Q: What chemical problem does this site pose?

A: The target is a type IV Mrr restriction endonuclease domain-containing protein from Thermoprotei. The site spreads over helices, a short stretch of strand and both chain ends, mixing nonpolar side chains with arginines. A binder has to cover the greasy surface while accommodating the charges beside it. All structures and binding outcomes here are computed, not measured.

Q: The target sequence is: MVWTWTARKIAKLIRENGVLGKIASLYVASGHAVTLNVKVGEHRVDIVASKDNVKYAIKTHLTSNPVTPKEVEEIANASSKFNAKPTLLIYGSAKIPEETLSKAKELGVKLKRVRKITLTPH

The starting nanobody is: QVQLVEYGGGSVQAGGYLRLSCVASGSIYFILITGWYRQAPGKERELVASIFFYGITDYADSVKGRFTISRDNAKNTVYLQMNSLKPEDTAVYYCAAHIFDEDAHIYWGQGTQVTVSS

Here is the predicted structure of the unmutated complex.
Amino acid sequence: MVWTWTARKIAKLIRENGVLGKIASLYVASGHAVTLNVKVGEHRVDIVASKDNVKYAIKTHLTSNPVTPKEVEEIANASSKFNAKPTLLIYGSAKIPEETLSKAKELGVKLKRVRKITLTPH
Amino acid sequence: QVQLVEYGGGSVQAGGYLRLSCVASGSIYFILITGWYRQAPGKERELVASIFFYGITDYADSVKGRFTISRDNAKNTVYLQMNSLKPEDTAVYYCAAHIFDEDAHIYWGQGTQVTVSS
Repeated sequence: MVWTWTARKIAKLIRENGVLGKIASLYVASGHAVTLNVKVGEHRVDIVASKDNVKYAIKTHLTSNPVTPKEVEEIANASSKFNAKPTLLIYGSAKIPEETLSKAKELGVKLKRVRKITLTPH
Repeated sequence: QVQLVEYGGGSVQAGGYLRLSCVASGSIYFILITGWYRQAPGKERELVASIFFYGITDYADSVKGRFTISRDNAKNTVYLQMNSLKPEDTAVYYCAAHIFDEDAHIYWGQGTQVTVSS
């Protein structure tokens, strides 16, 4: 992939899409093609990322509230609709209770934590 | 607006090591990607290693396992540790960075010579 094109795509994602753009840019930097705000039937998937013919459906948890089993169920259900691997991405430090961990294991949902990305002027 | 200056080039025997530094200064808002390129005589400039914001790295196949890119954000400095150097690593090494602005503008350093003798 052309390095300059990747940098421009990342800058555009961040500029145009706020926190979702910052999260999506991590996938672009890892070689994925991304689409934001995908509607699958009555479900919404925040990010769809694809690489090497594998599709990932990503729901983001953006608040400090504890991560819930319902969020896990939602992404599992949405991802099954279009043969994508489900990920619940925790942006920041929200607690993941044991019941949420158990639900993720039961339904095969990947739980991924990422640190907040801050753009700070010098 | 942004200046990149490379340090650490020089001559070394095969099997040796060097550490290059790329120091960024000026009106730096947010660096998206910093990378090291090299150009050997008669060849085109090629990407050697890159480090994206958030710490994601990538390497050319020819240097994997031998070279390591790293960053010190407090010093606005990116390093290239070059181990197990070979004569074919001989080149001018350039630092380059994309800054977060409307065009993701790229900035280049002036280059530093690395020479590896057999």

Numbering runs sequentially along each chain, without an antibody scheme. The first edit is Phe52Val, in the binder's CDR2. What happens?

A: Phe52 rests against target Trp3, Thr6, Ile10 and Ala29. Predicted affinity decreases with valine, and the mutant has no reliable docking arrangement. Valine is probably too short to span those residues as the ring does. The starting design remains the running best.

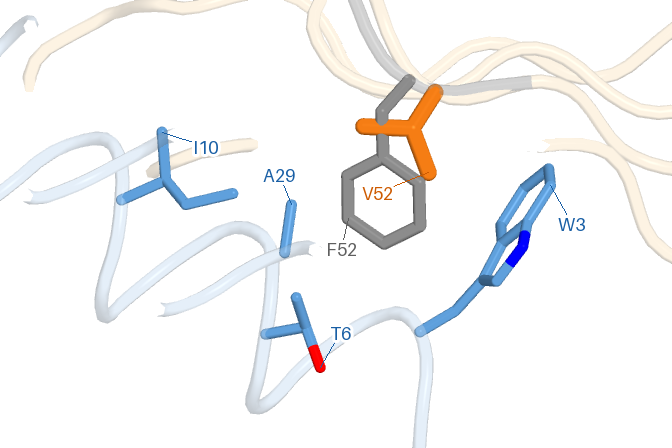
Phe52Val beside target Trp3, Thr6, Ile10 and Ala29, with the old side chain gray, the new one orange and target residues blue. Each close-up shows one of several predicted models, with close polar atoms joined by dashes; some don't hold up in repeat predictions, and the text doesn't count them.

Q: What about Leu32Ile, in CDR1?

A: Leu32 touches target Ala11. Predicted affinity increases, and this mutant becomes the running best. Ile32 keeps that contact and adds target Ala7 and Ile10. Moving the branch closer to the backbone seems to fit the same nonpolar bulk better against the helix.

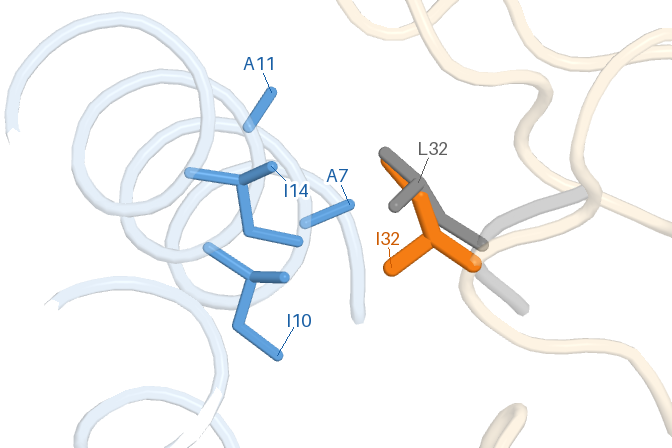
Leu32Ile with target Ala7, Ile10, Ala11 and Ile14.

Q: With Ile32 in place, what does Phe30Asn do?

A: Phe30, in CDR1, lies against target Leu119. The edit decreases predicted affinity and is dropped. Asn30 only grazes target Leu119 and Thr120. Binder Phe53 picks up Leu119 but loses target Ser25 and Leu26, while Ile32 loses target Ala7. In this setting, the rearrangement apparently costs more than it returns.

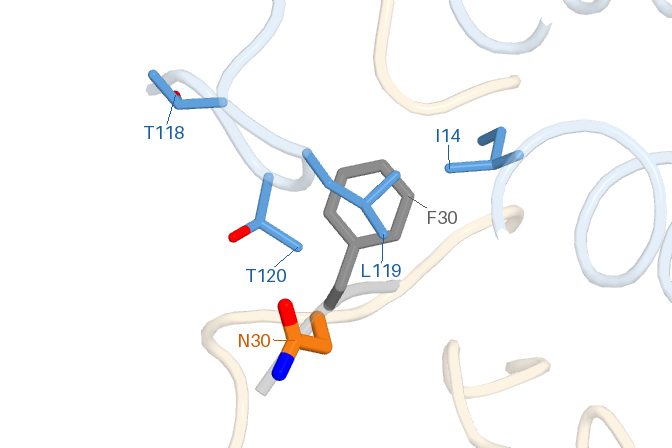
Phe30Asn with target Ile14, Thr118, Leu119 and Thr120.

Q: And Phe100Thr, in CDR3?

A: The phenylalanine covers target Ala11, Ile14 and Leu119. Predicted affinity decreases sharply, leaving the binder's placement uncertain. The ring links a helix to the target's C-terminal tail, a nonpolar gap that small, partly polar threonine probably cannot fill. Phe100 stays.

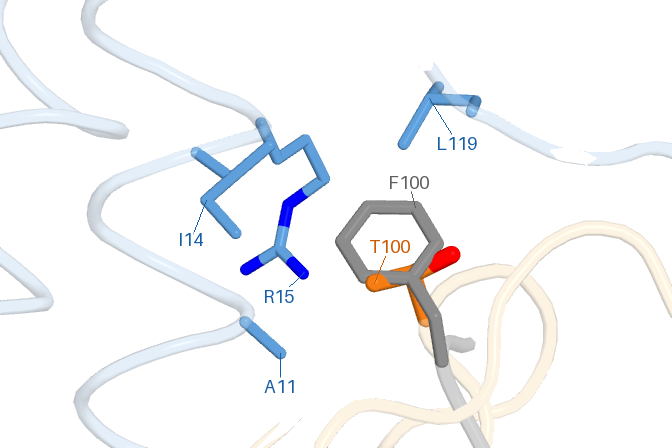
Phe100Thr with target Ala11, Ile14, Arg15 and Leu119.

Q: How does Phe52Ala fare?

A: In the running best, Phe52 contacts target Thr6, Ile10 and Ala29. Alanine brings a large decrease in predicted affinity, with no dependable model of the complex. Like valine, it would leave unfilled space where the ring sits, so Phe52 is retained.

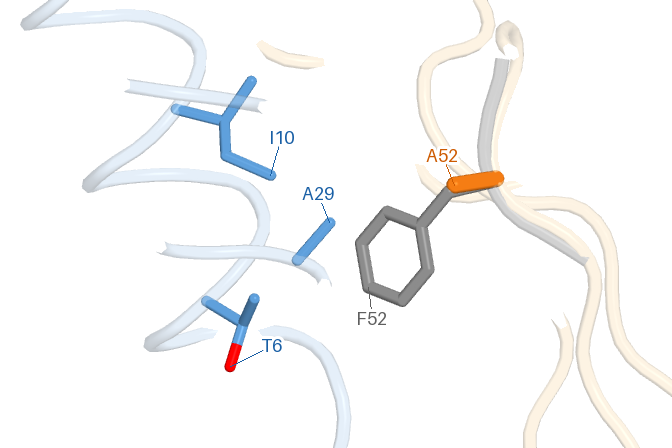
Phe52Ala laid onto the earlier design's pose, with target Thr6, Ile10 and Ala29.

Q: What comes of Phe30Leu?

A: Phe30 still leans on target Leu119. Predicted affinity decreases steeply, and the edit is discarded. No trustworthy pose emerges. Leucine preserves nonpolar character yet fares worse than asparagine, so greasiness alone cannot explain this position. Side-chain shape or loop conformation may matter.

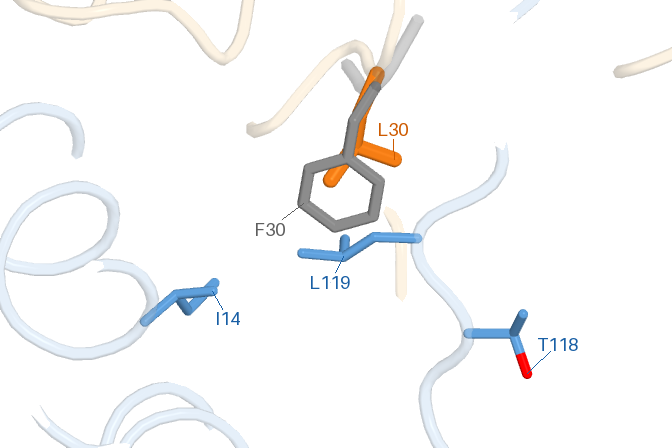
Phe30Leu with target Ile14, Thr118 and Leu119.

Q: Next is Asp101Ala, in CDR3. What is the prediction?

A: Asp101 only brushes target Ala11 and Arg15 in the running best. The decrease in predicted affinity is large, and the mutant cannot be placed with confidence. Such light contacts do not explain that. The aspartate may support the loop or attract the arginine from a distance, and it stays.

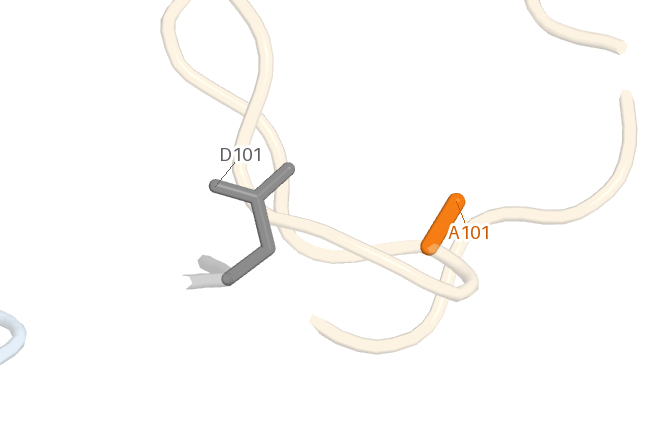
Asp101Ala laid onto the earlier design's pose, with no target residue close enough to draw.

Q: And the nearby Asp103Thr?

A: Asp103 makes only glancing contact with target Arg8. Predicted affinity decreases greatly, without a credible bound arrangement, so the aspartate is kept. Direct contact again explains little. Both aspartate edits remove negative charge near a target arginine, which suggests an electrostatic role, though altered loop shape is also possible.

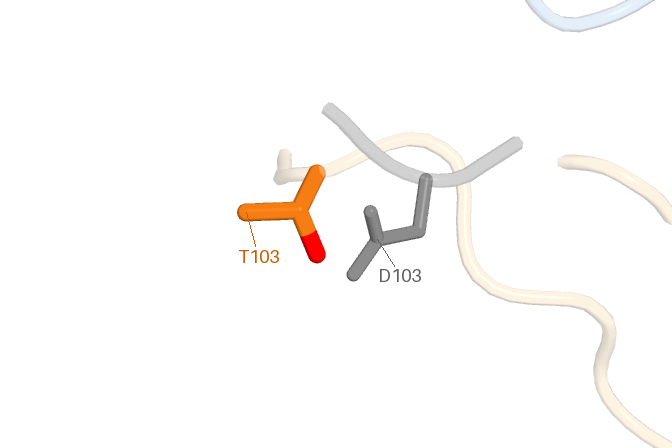
Asp103Thr, with no target residue close enough to draw.

Q: What happens with Asp58His, in CDR2?

A: Asp58 has no consistent contact with the target. Histidine gives a large increase in predicted affinity and joins Ile32 in the running best. His58 sits against target Trp3 and hydrogen-bonds to the backbone of target Ala29. Its ring offers both a flat face and a hydrogen-bonding nitrogen, a likely advantage where an indole lies near exposed backbone. Elsewhere, binder Phe52 gains Trp3 and Ile33 gains target Ala7, while Tyr37 and Ile32, respectively, lose those partners.

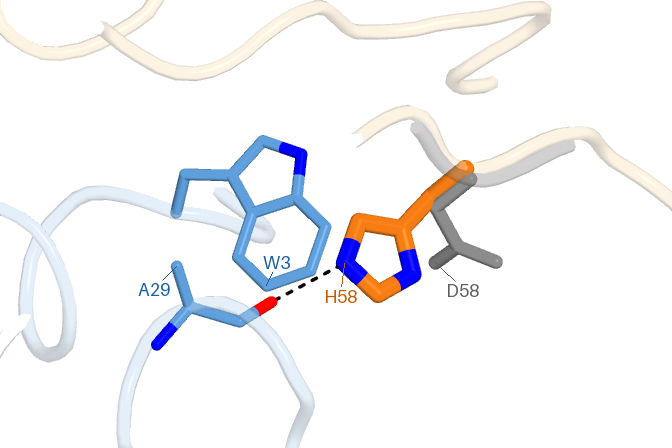
Asp58His with target Trp3 and Ala29.

Q: On that background, what does Ala104Asp do?

A: Ala104, in CDR3, nestles against target Ala7 and Arg8. Predicted affinity decreases sharply, and the docking becomes unreliable. Despite the neighbouring arginine, a carboxylate may be too bulky, or too costly to strip of water, in a spot suited to a methyl group. Ala104 remains.

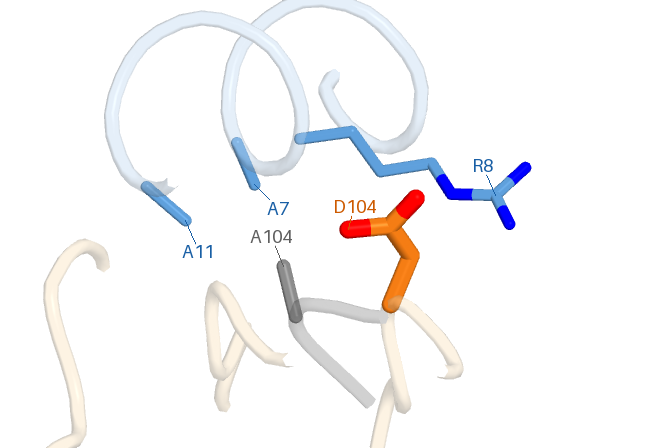
Ala104Asp laid onto the earlier design's pose, with target Ala7, Arg8 and Ala11.

Q: How about Phe52Trp?

A: Phe52 now touches target Trp3, Thr6, Ile10 and Ala29. With tryptophan, predicted affinity decreases greatly and no convincing pose is found. The larger ring probably crowds the space. Taken with valine and alanine, this suggests a pocket sized for phenylalanine, which is kept.

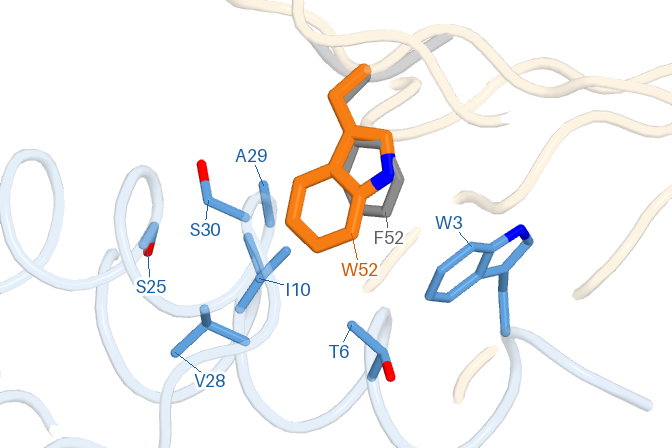
Phe52Trp laid onto the earlier design's pose, with nearby target residues including Trp3, Thr6, Ile10 and Ala29.

Q: What does Ile31Phe change in CDR1?

A: Ile31 contacts His122, the target's last residue. Predicted affinity decreases, so the edit is set aside. Phe31 finds no lasting partner, and binder Tyr29 takes over His122. Meanwhile Phe53 loses target Leu26, and Tyr54 loses its packing against target Arg115. The bulkier residue may shift the binder enough to loosen CDR2.

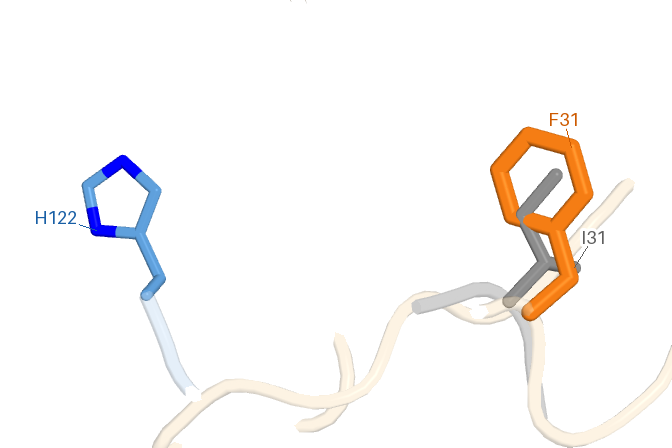
Ile31Phe with target His122.

Q: And Phe100Arg?

A: Here Phe100 lies against target Ala11, Ile14, Arg15 and Leu119. There is a large decrease in predicted affinity, and the bound position is left in doubt. Arginine would put positive charge on a mostly nonpolar patch beside Arg15. Neither it nor threonine supplies the broad hydrophobic face this spot seems to need, and Phe100 stays.

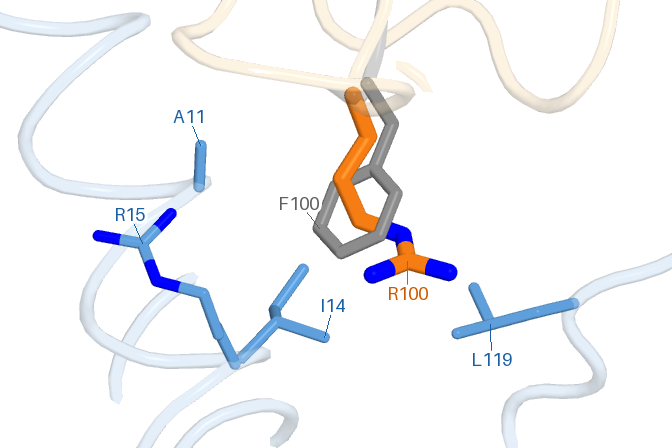
Phe100Arg with target Ala11, Ile14, Arg15 and Leu119.

Q: What follows from Ile56Leu, in CDR2?

A: Ile56 touches target Leu26 and Ala29. The swap decreases predicted affinity and is not carried forward. Leu56 holds only Ala29, while binder Phe53 loses target Ser25 and Leu26, and Tyr54 loses target Val114. As at position 32, isoleucine's branching seems to suit the helix surface, and here it may also steady the neighbouring rings.

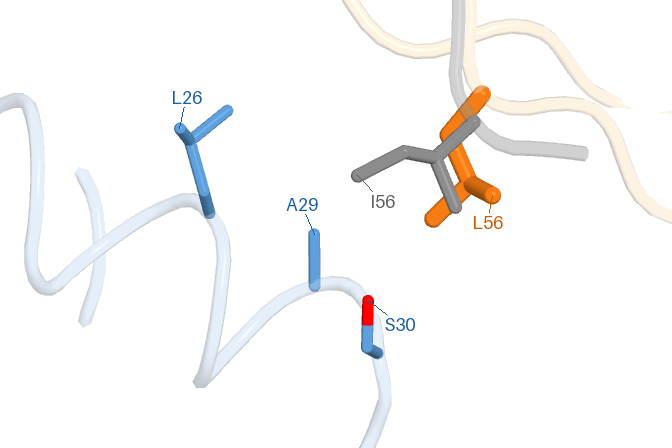
Ile56Leu with target Leu26, Ala29 and Ser30.

Q: What about Tyr29Leu, in CDR1?

A: Tyr29 skims target Leu119, Thr120 and Pro121. Predicted affinity is essentially unchanged, and the running best keeps tyrosine. Leu29 lightly meets target Thr120, Pro121 and His122, while binder Ile28 gains contact with His122. Exchanging one loose contact for another at the interface edge probably matters little.

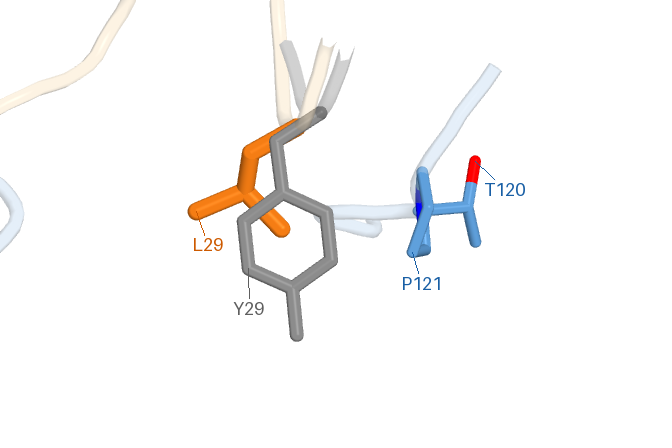
Tyr29Leu with target Thr120 and Pro121.

Q: What does Phe30Asn do with His58 present?

A: Phe30 rests on target Leu119, as before. This time predicted affinity increases, and the mutant becomes the running best. Asn30 contacts target His122, binder Phe53 gains Leu119, and Phe100 extends to target Thr120 and Pro121. The tail appears to settle against those other rings.

The only sequence difference from the earlier Phe30Asn mutant is His58, which may anchor CDR2 enough for the rearrangement to pay off. Phe53 keeps target Ser25 and Leu26 this time, consistent with that reading. Leucine's result on the older background also cautions against crediting smaller size alone.

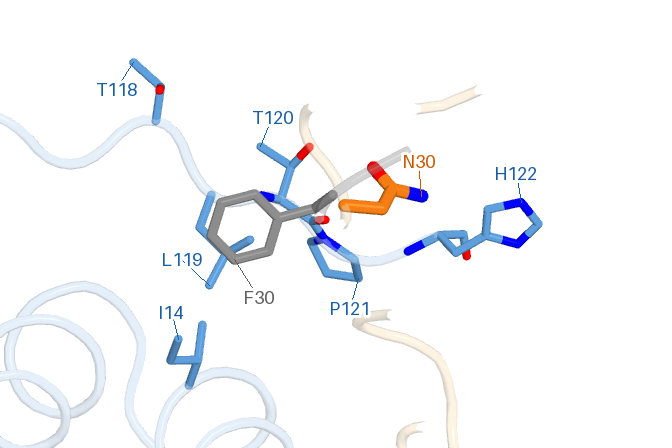
Phe30Asn with target Ile14 and the stretch from Thr118 to His122.

Q: And Tyr54Asp, in CDR2?

A: Tyr54 lies against target Leu26, Val114, Arg115 and Ile117, and hydrogen-bonds with Arg115, including to its backbone. Predicted affinity decreases steeply, with no reliable placement of the mutant. Aspartate might attract arginine, but it probably cannot replace the ring's nonpolar coverage. Tyr54 is retained.

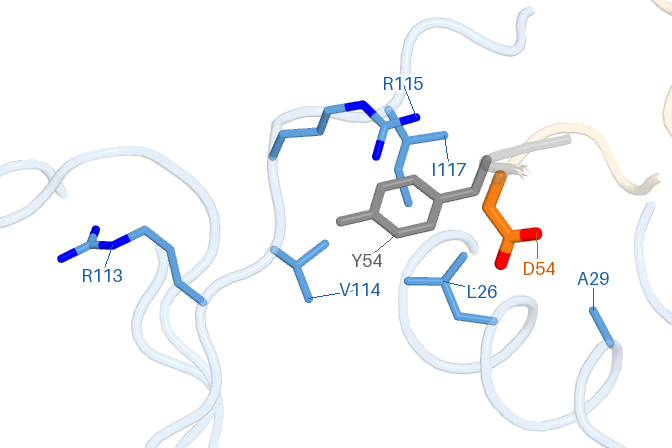
Tyr54Asp laid onto the earlier design's pose, with nearby target residues including Leu26, Val114, Arg115 and Ile117.

Q: Which design comes out best overall?

A: The one combining Leu32Ile, Asp58His and Phe30Asn. Its predicted affinity is far above that of the start, and its interface is modelled with confidence.

Its sequence is: QVQLVEYGGGSVQAGGYLRLSCVASGSIYNIIITGWYRQAPGKERELVASIFFYGITHYADSVKGRFTISRDNAKNTVYLQMNSLKPEDTAVYYCAAHIFDEDAHIYWGQGTQVTVSS

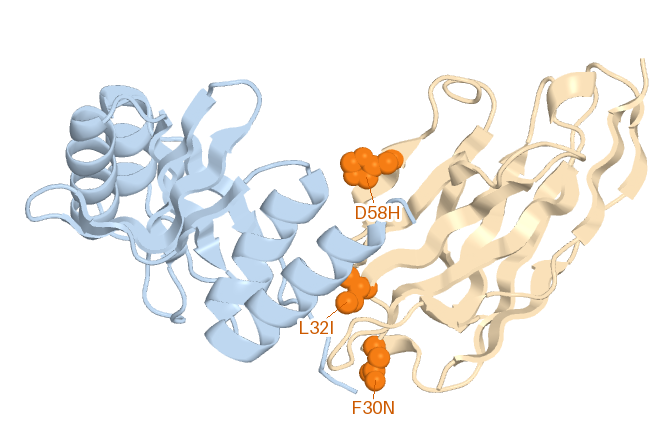
The whole final complex, with the target pale blue, the binder pale orange and side chains that differ from the start as orange spheres.

Q: What does this target want from a binder?

A: The predictions favor well-fitted aromatic rings on its nonpolar patches: Phe52 between target Trp3, Ile10 and Ala29, Phe100 across target Ala11, Ile14 and the tail, and Tyr54 along target Val114 to Ile117. Phe53 adds packing in the models, though no edit tests it. His58 supplies both contact with target Trp3 and a hydrogen bond to target backbone.

Around these, the predictions favor isoleucine at binder positions 31, 32 and 56, a small residue at 104, and aspartates at 101 and 103, whose backbones hydrogen-bond to target Arg15 and Arg8 in the best design. Position 29 accepts tyrosine or leucine, while asparagine at 30 helps only with His58 present.

They argue against shrinking or enlarging Phe52, replacing Phe100 or Tyr54 with polar or charged residues, and adding an acid merely because an arginine is near. Even swaps between similar nonpolar side chains need care, since the modelled fit depends on shape as well as greasiness.